A proline in a surface loop marks this site on a type 1 fimbrial protein from Pseudomonadota. Its ring offers a small nonpolar surface amid alanines, glycines, threonines and other prolines. The binder is a nanobody of 116 residues, numbered sequentially along the chain, as is the target.

Target sequence: MNGNAANPTVLLPAVSSTVLTSAGATAGTTSFTVGVSGCVAPTTTTQAIKTVFVGNQVTAAGNLGNTGTATNVALQLLDPATPTVPFNLGNAGGYAASGLTLPVGATSASHDFAVQYISEPGGATAGSVLGSVQYAVSYL

Starting nanobody: EVQLQASGGGLVQAGGSLRLSCAASRSLSDFYPMGWYRQAPGKQRELVASIFNDDYEYYPDSVKGRFAISRDNAENTVYLQMNSLKPEDTAVYYCNTRDRRYGDFWGQGTQVTVSS

The structures and binding effects here are all computed, and only experiments could confirm them.

That proline is the target's Pro83, and the nanobody's Pro33, Leu47, Ser50 and Phe52 start out gathered around it. CDR2 also reaches target Thr26 to Thr29, while CDR3 touches Gly24 and Thr84. Each mutant is built on and compared with the reference, meaning the best design so far. Swaps always refer to the nanobody.

## Mutant 1: CDR2 positions 50 and 54

For S50M/D54H, the predicted strength of binding shrinks sharply. In the reference, Ser50 sits against target Pro83, and Asp54 hydrogen-bonds to the backbone of target Gly28 and Thr29. The mutant has no reliable docked structure. Methionine may crowd the proline, or histidine may be a poor substitute for the carboxylate, but the two effects cannot be separated.

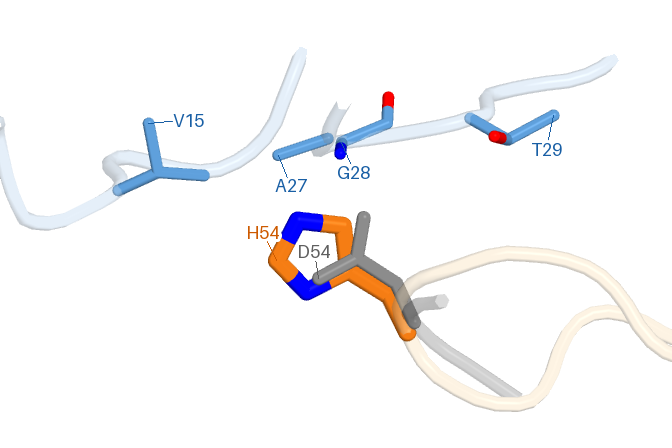
D54H, laid onto the earlier design's pose near target Ala27, Gly28 and Thr29, with the old side chain gray, the new one orange and target residues blue. Throughout, dashed lines are the polar contacts of just the one model drawn; the text follows the consensus of the predictions, so the two can differ.

## Mutant 2: Two tyrosines

The computed binding call for Y32N/Y56F is a gain. In CDR1, Tyr32 had no lasting contact, whereas Asn32 hydrogen-bonds to target Thr26. In CDR2, Phe56 covers target Thr29, Ser31 and Pro80 just as tyrosine did. Some CDR2 contacts slip, including Asn53's bond to the Thr26 backbone. The new bond from Asn32 is a plausible source of the gain, though the swaps arrive together. Both enter the reference.

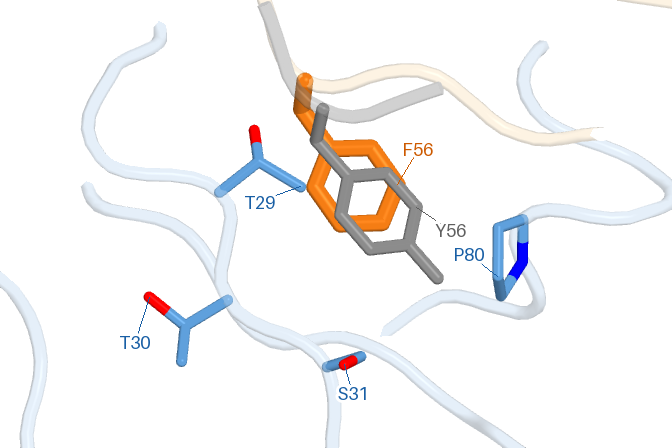
Y56F beside target Thr29, Ser31 and Pro80.

## Mutant 3: Three tyrosines

Variant N32Y/F56Y/R100Y shows no real change in predicted affinity. Position 32 loses its bond to target Thr26, while Asn53 regains its own. In CDR3, Tyr100 rests on target Gly24 as arginine did, but without the bond to the Ala23 backbone. The contacts do not explain why undoing the previous swaps costs nothing here. The reference stays.

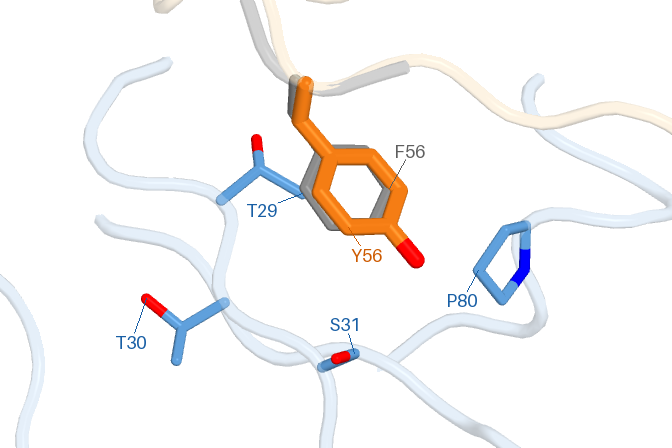
F56Y with target Thr29, Ser31 and Pro80.

## Mutant 4: A swap in each CDR

With N32T/Y58F/R100W, modelled binding weakens. Thr32 touches target Thr26 but no longer hydrogen-bonds to it, and Phe58 keeps tyrosine's contacts with target Pro80 and Ala81. Trp100 spreads over target Ala23, Gly24 and Glu120, giving up arginine's backbone bond. The extra packing may not repay the lost hydrogen bonds, and none of the swaps is kept.

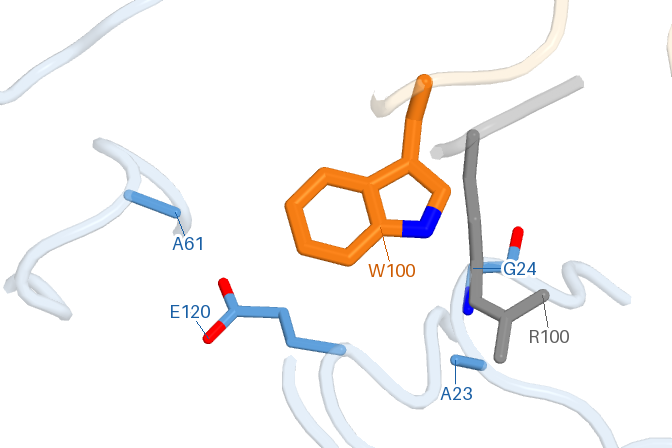
R100W near target Ala23, Gly24 and Glu120, with the old binder laid onto the new pose.

## Mutant 5: Rings facing the proline loop

The prediction for P33S/F56W/Y58F is a large loss, with no dependable binding mode. In the reference, Pro33 lies against target Pro83 and Thr84, while Phe56 and Tyr58 share target Pro80. Serine removes nonpolar surface and tryptophan adds bulk, so either could upset this fit. The part played by Phe58 is unknown.

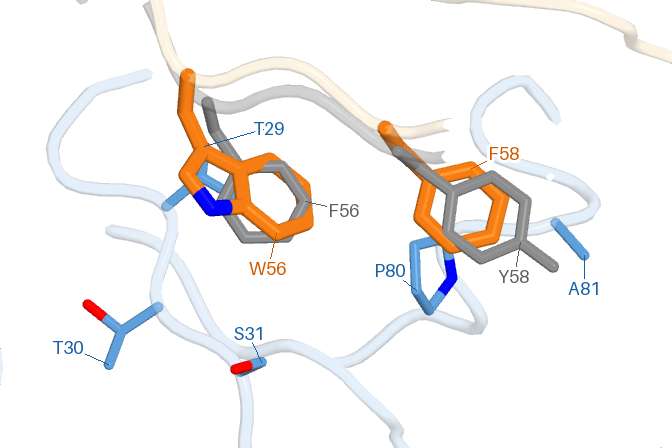
F56W and Y58F around target Thr29, Ser31, Pro80 and Ala81.

## Mutant 6: Positions 50, 52 and 96

Variant S50A/F52Y/N96R suffers a steep drop in predicted affinity, and its position on the target becomes uncertain. Phe52 had nestled against target Leu78 and Pro83, nonpolar neighbours that may not welcome a hydroxyl. Ser50 only grazed target Pro80 and Pro83, and Asn96 only grazed Thr84. A long arginine at 96 might also be hard to accommodate, so no single swap takes the blame.

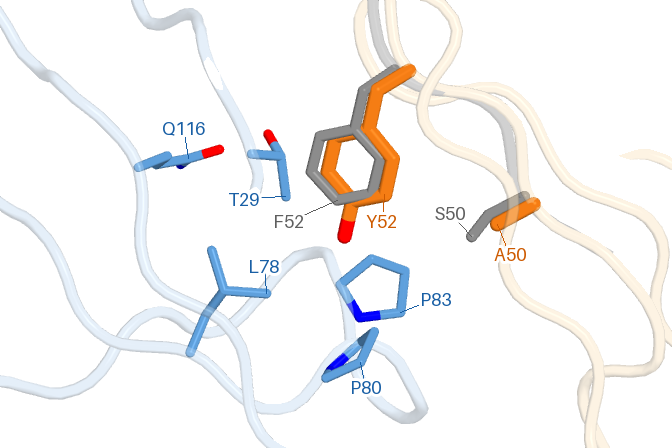
F52Y and S50A near target Leu78, Pro80, Pro83 and Gln116.

## Mutant 7: CDR1 and the end of CDR3

For P33V/Y102K/D104E, the expected strength of binding grows. Val33 keeps the contact with target Pro83 but leaves Thr84. Glu104 touches Thr84 as aspartate did and adds a hydrogen bond, perhaps thanks to its longer reach. Position 102 has no persistent contact either way.

Next to the new valine, Asn32 picks up bonds to the backbone of target Gly24 and Thr26 and touches Ala25. Replacing proline may let CDR1 settle closer, although no swap is tested alone. All three are carried forward.

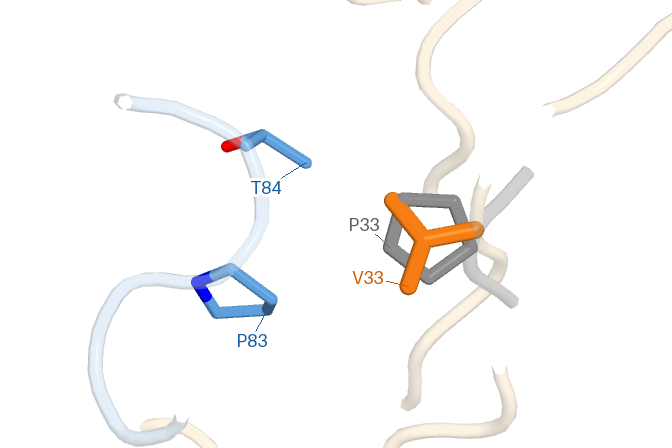
P33V next to target Pro83 and Thr84.

## Mutant 8: Charges near Thr84

The modelled binding call for S50G/N96D/E104R is a loss. Asp96 gains a hydrogen bond to target Thr84, and Arg104 keeps the one glutamate made. However, Gly50 gives up serine's contact with target Pro83, and Phe56 comes off Pro80. Looser packing on the prolines may outweigh the added bond, and the reference is unchanged.

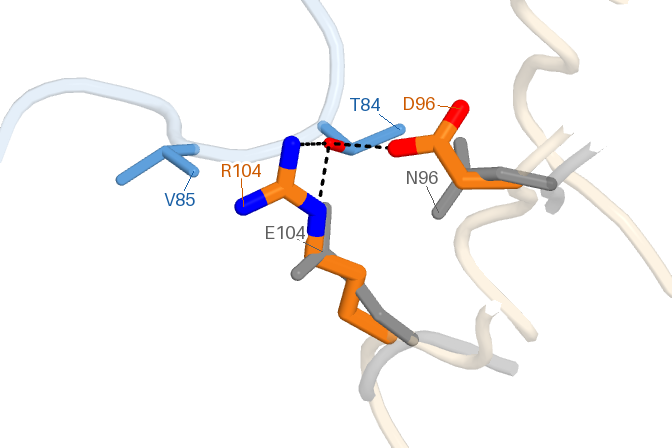
E104R and N96D beside target Thr84 and Val85.

## Mutant 9: The hydroxyl at 56

Variant F56Y leaves predicted affinity about where it was. Both rings cover target Thr29, Ser31 and Pro80, so the hydroxyl appears to matter little. This also hints that Asn32 drove the gain in mutant 2, though the background has since changed. Phe56 stays.

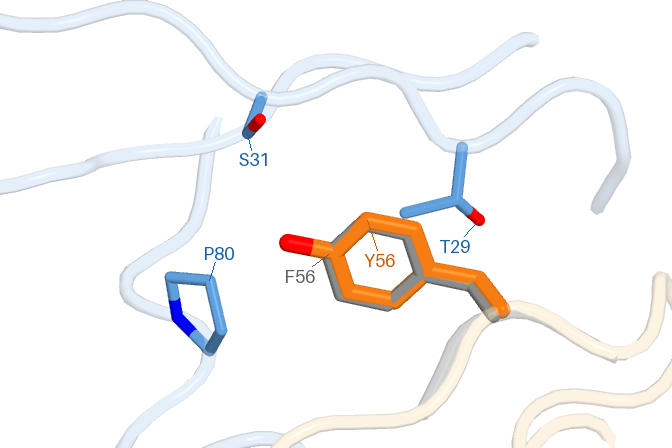
F56Y against target Thr29, Ser31 and Pro80.

## Mutant 10: Positions 52, 53 and 100

With F52A/N53V/R100L, computed binding falls steeply, and no trustworthy complex emerges. Alanine removes the ring that bridged target Thr29, Leu78 and Pro83. Valine replaces the polar Asn53, which bonded to the target's Thr26 backbone, and leucine replaces the arginine lying over Gly24 and Ala25. The missing ring is a likely culprit, but it is not isolated.

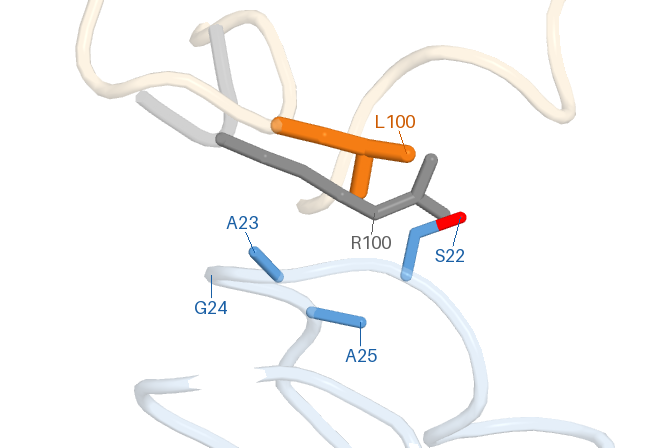
R100L near target Ser22, Ala23, Gly24 and Ala25.

## Mutant 11: Positions 32, 33 and 53

The predicted call for N32Y/V33P/N53S is a large loss. Tyr32 forfeits all of asparagine's contacts along target Gly24, Ala25 and Thr26. Pro33 touches target Pro83 and Thr84, and Ser53 preserves the bond to the Thr26 backbone. The vanished network at 32 is the most visible damage, and the swaps are dropped.

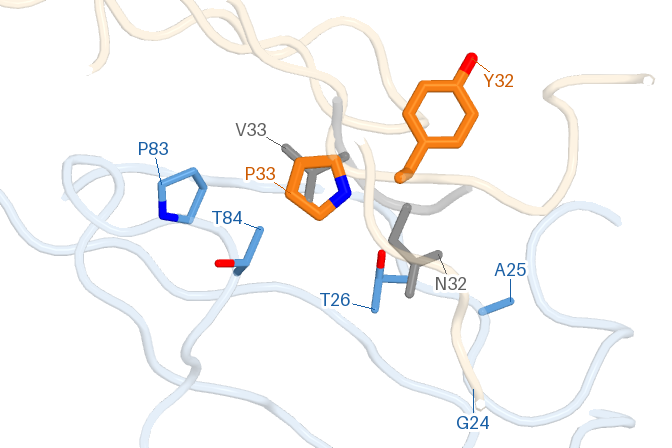
N32Y and V33P with target Gly24, Ala25, Thr26, Pro83 and Thr84.

## Mutant 12: Position 32 alone

Variant N32Y loses predicted affinity. This time tyrosine finds partners, touching target Pro83 and hydrogen-bonding to Gln116, but it abandons Gly24 to Thr26. Leu47 also leaves target Pro83, Asn53 loses its bond, and Phe56 leaves Pro80. A compact amide, able to donate and accept hydrogen bonds, seems to suit the exposed backbone better in this reference. Asn32 stays.

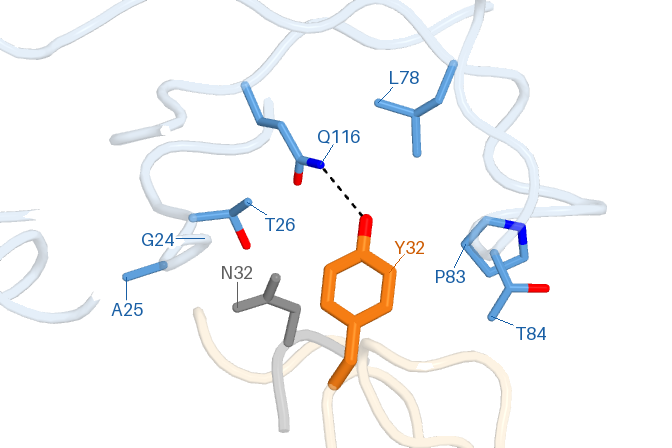
N32Y among target Gly24, Ala25, Thr26, Pro83 and Gln116.

## Mutant 13: Position 100 alone

For R100M, the modelled strength of binding grows. Methionine lies over target Gly24 and Ala25 just as arginine did, and Asn32 loses its touch on Ala25, so the contacts alone do not explain the gain. A flexible, uncharged chain may be easier to bury against these small residues. Tyrosine, tryptophan and leucine appeared here only alongside other swaps, so they offer no clean comparison. Met100 joins the reference.

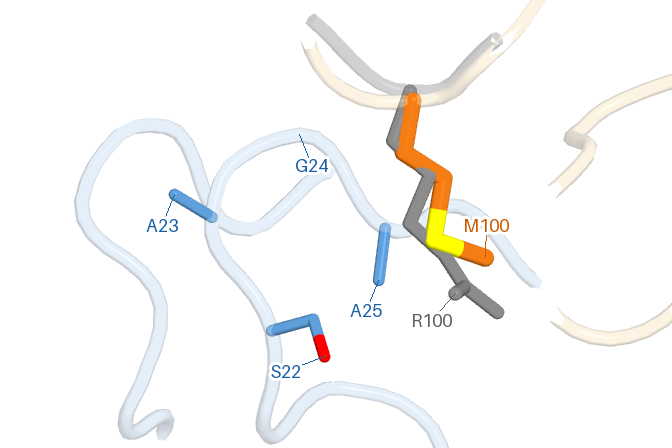
R100M beside target Ala23, Gly24 and Ala25.

## Mutant 14: Position 53 alone

The computed call for N53S is essentially no change. Serine keeps the hydrogen bond to the target's Thr26 backbone. Nearby, Asp54 gains a contact with target Ala27, while Asn32 packs less against Thr26. Either small polar residue seems adequate, and the reference retains asparagine.

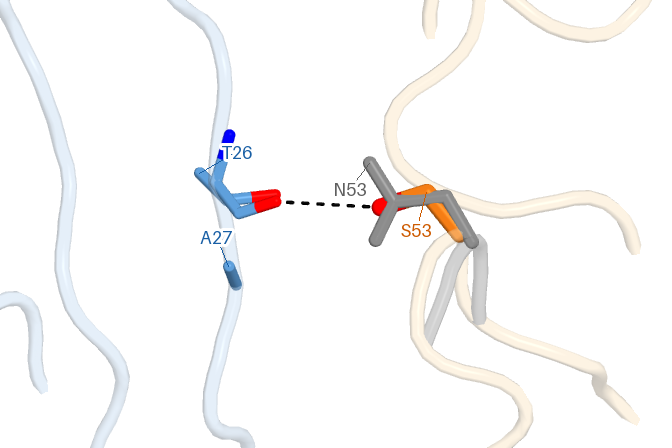
N53S by target Thr26 and Ala27.

## Mutant 15: Positions 32, 52 and 54

Variant N32R/F52L/D54S shows a large loss in expected affinity. Arg32 leaves target Gly24 and Thr26 for the Thr84 backbone. Leu52 reaches target Thr29 but neither Leu78 nor Pro83. Ser54 still bonds to Thr29, yet lacks aspartate's bonds to the Gly28 and Thr29 backbone. Arg98 also loses its bond to Thr84. With several anchors disturbed at once, the damage may well be shared.

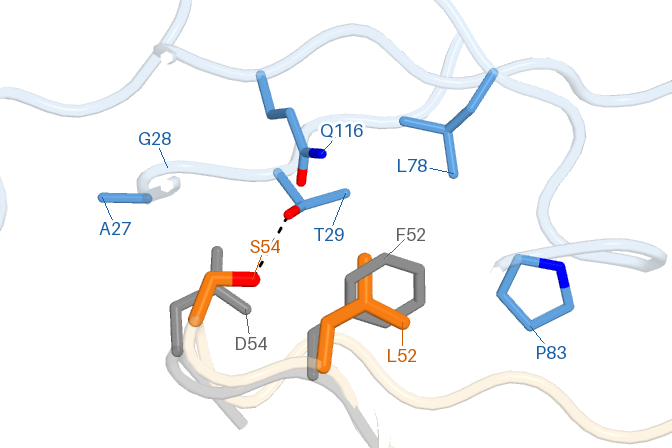
D54S and F52L near target Gly28, Thr29, Leu78 and Pro83.

## Mutant 16: Position 55

For D55G, the predicted strength of binding persists. Neither aspartate nor glycine makes a stable contact from this CDR2 position, which probably explains why removing the charge matters so little. Asp55 remains.

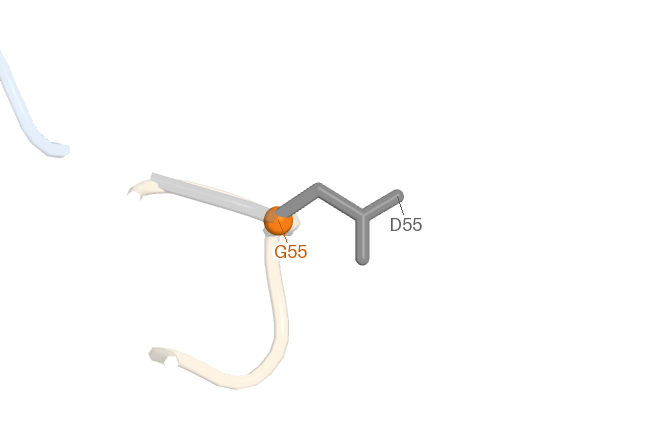
D55G, with no target residue close enough to be drawn.

## Mutant 17: Positions 53, 99 and 100

The modelled call for N53S/D99S/M100R is a loss. Ser53 keeps the bond to the target's Thr26 backbone, position 99 stays out of steady contact, and Arg100 covers target Gly24 and Ala25 as methionine did. Since N53S alone was neutral and methionine beat arginine directly, position 100 is the likely cause, though D99S is untested alone. The reference stands.

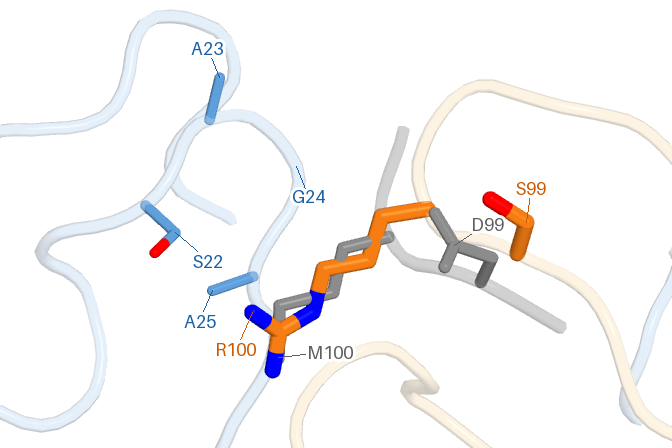
M100R and D99S near target Ala23, Gly24 and Ala25.

## The resulting design

The overall best is mutant 13, which carries Y32N/P33V/Y56F/R100M/Y102K/D104E. It is predicted to bind far better than the starting nanobody, with a confidently modelled interface.

Final sequence: EVQLQASGGGLVQAGGSLRLSCAASRSLSDFNVMGWYRQAPGKQRELVASIFNDDFEYYPDSVKGRFAISRDNAENTVYLQMNSLKPEDTAVYYCNTRDMRKGEFWGQGTQVTVSS

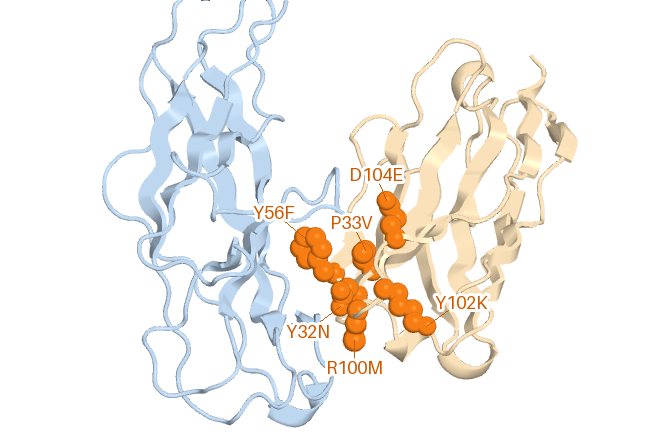
The whole final complex, with the target pale blue, the binder pale orange and side chains that differ from the start as orange spheres.

## What this target wants

The predictions favor nonpolar packing on the target's prolines. The binder's Val33, framework Leu47 and Phe52 surround Pro83, with Phe52 also reaching Leu78. Rings at 56 and 58 cover Pro80, and phenylalanine or tyrosine serves equally at 56.

Along target Gly24 to Thr29, they favor short hydrogen-bonding side chains: asparagine at 32, asparagine or serine at 53, and aspartate at 54. Over Gly24 and Ala25, methionine at 100 is preferred to arginine. Arg98 and Glu104 hydrogen-bond to target Thr84, though neither is tested alone.

The predictions argue against tyrosine at 32 once asparagine's backbone bonds have formed. They also discourage replacing Ser50, Phe52 or Asp54, with the caveat that these losses all come from combined swaps. On this target, a new contact seems worth having only if the proline packing and the existing backbone bonds survive it.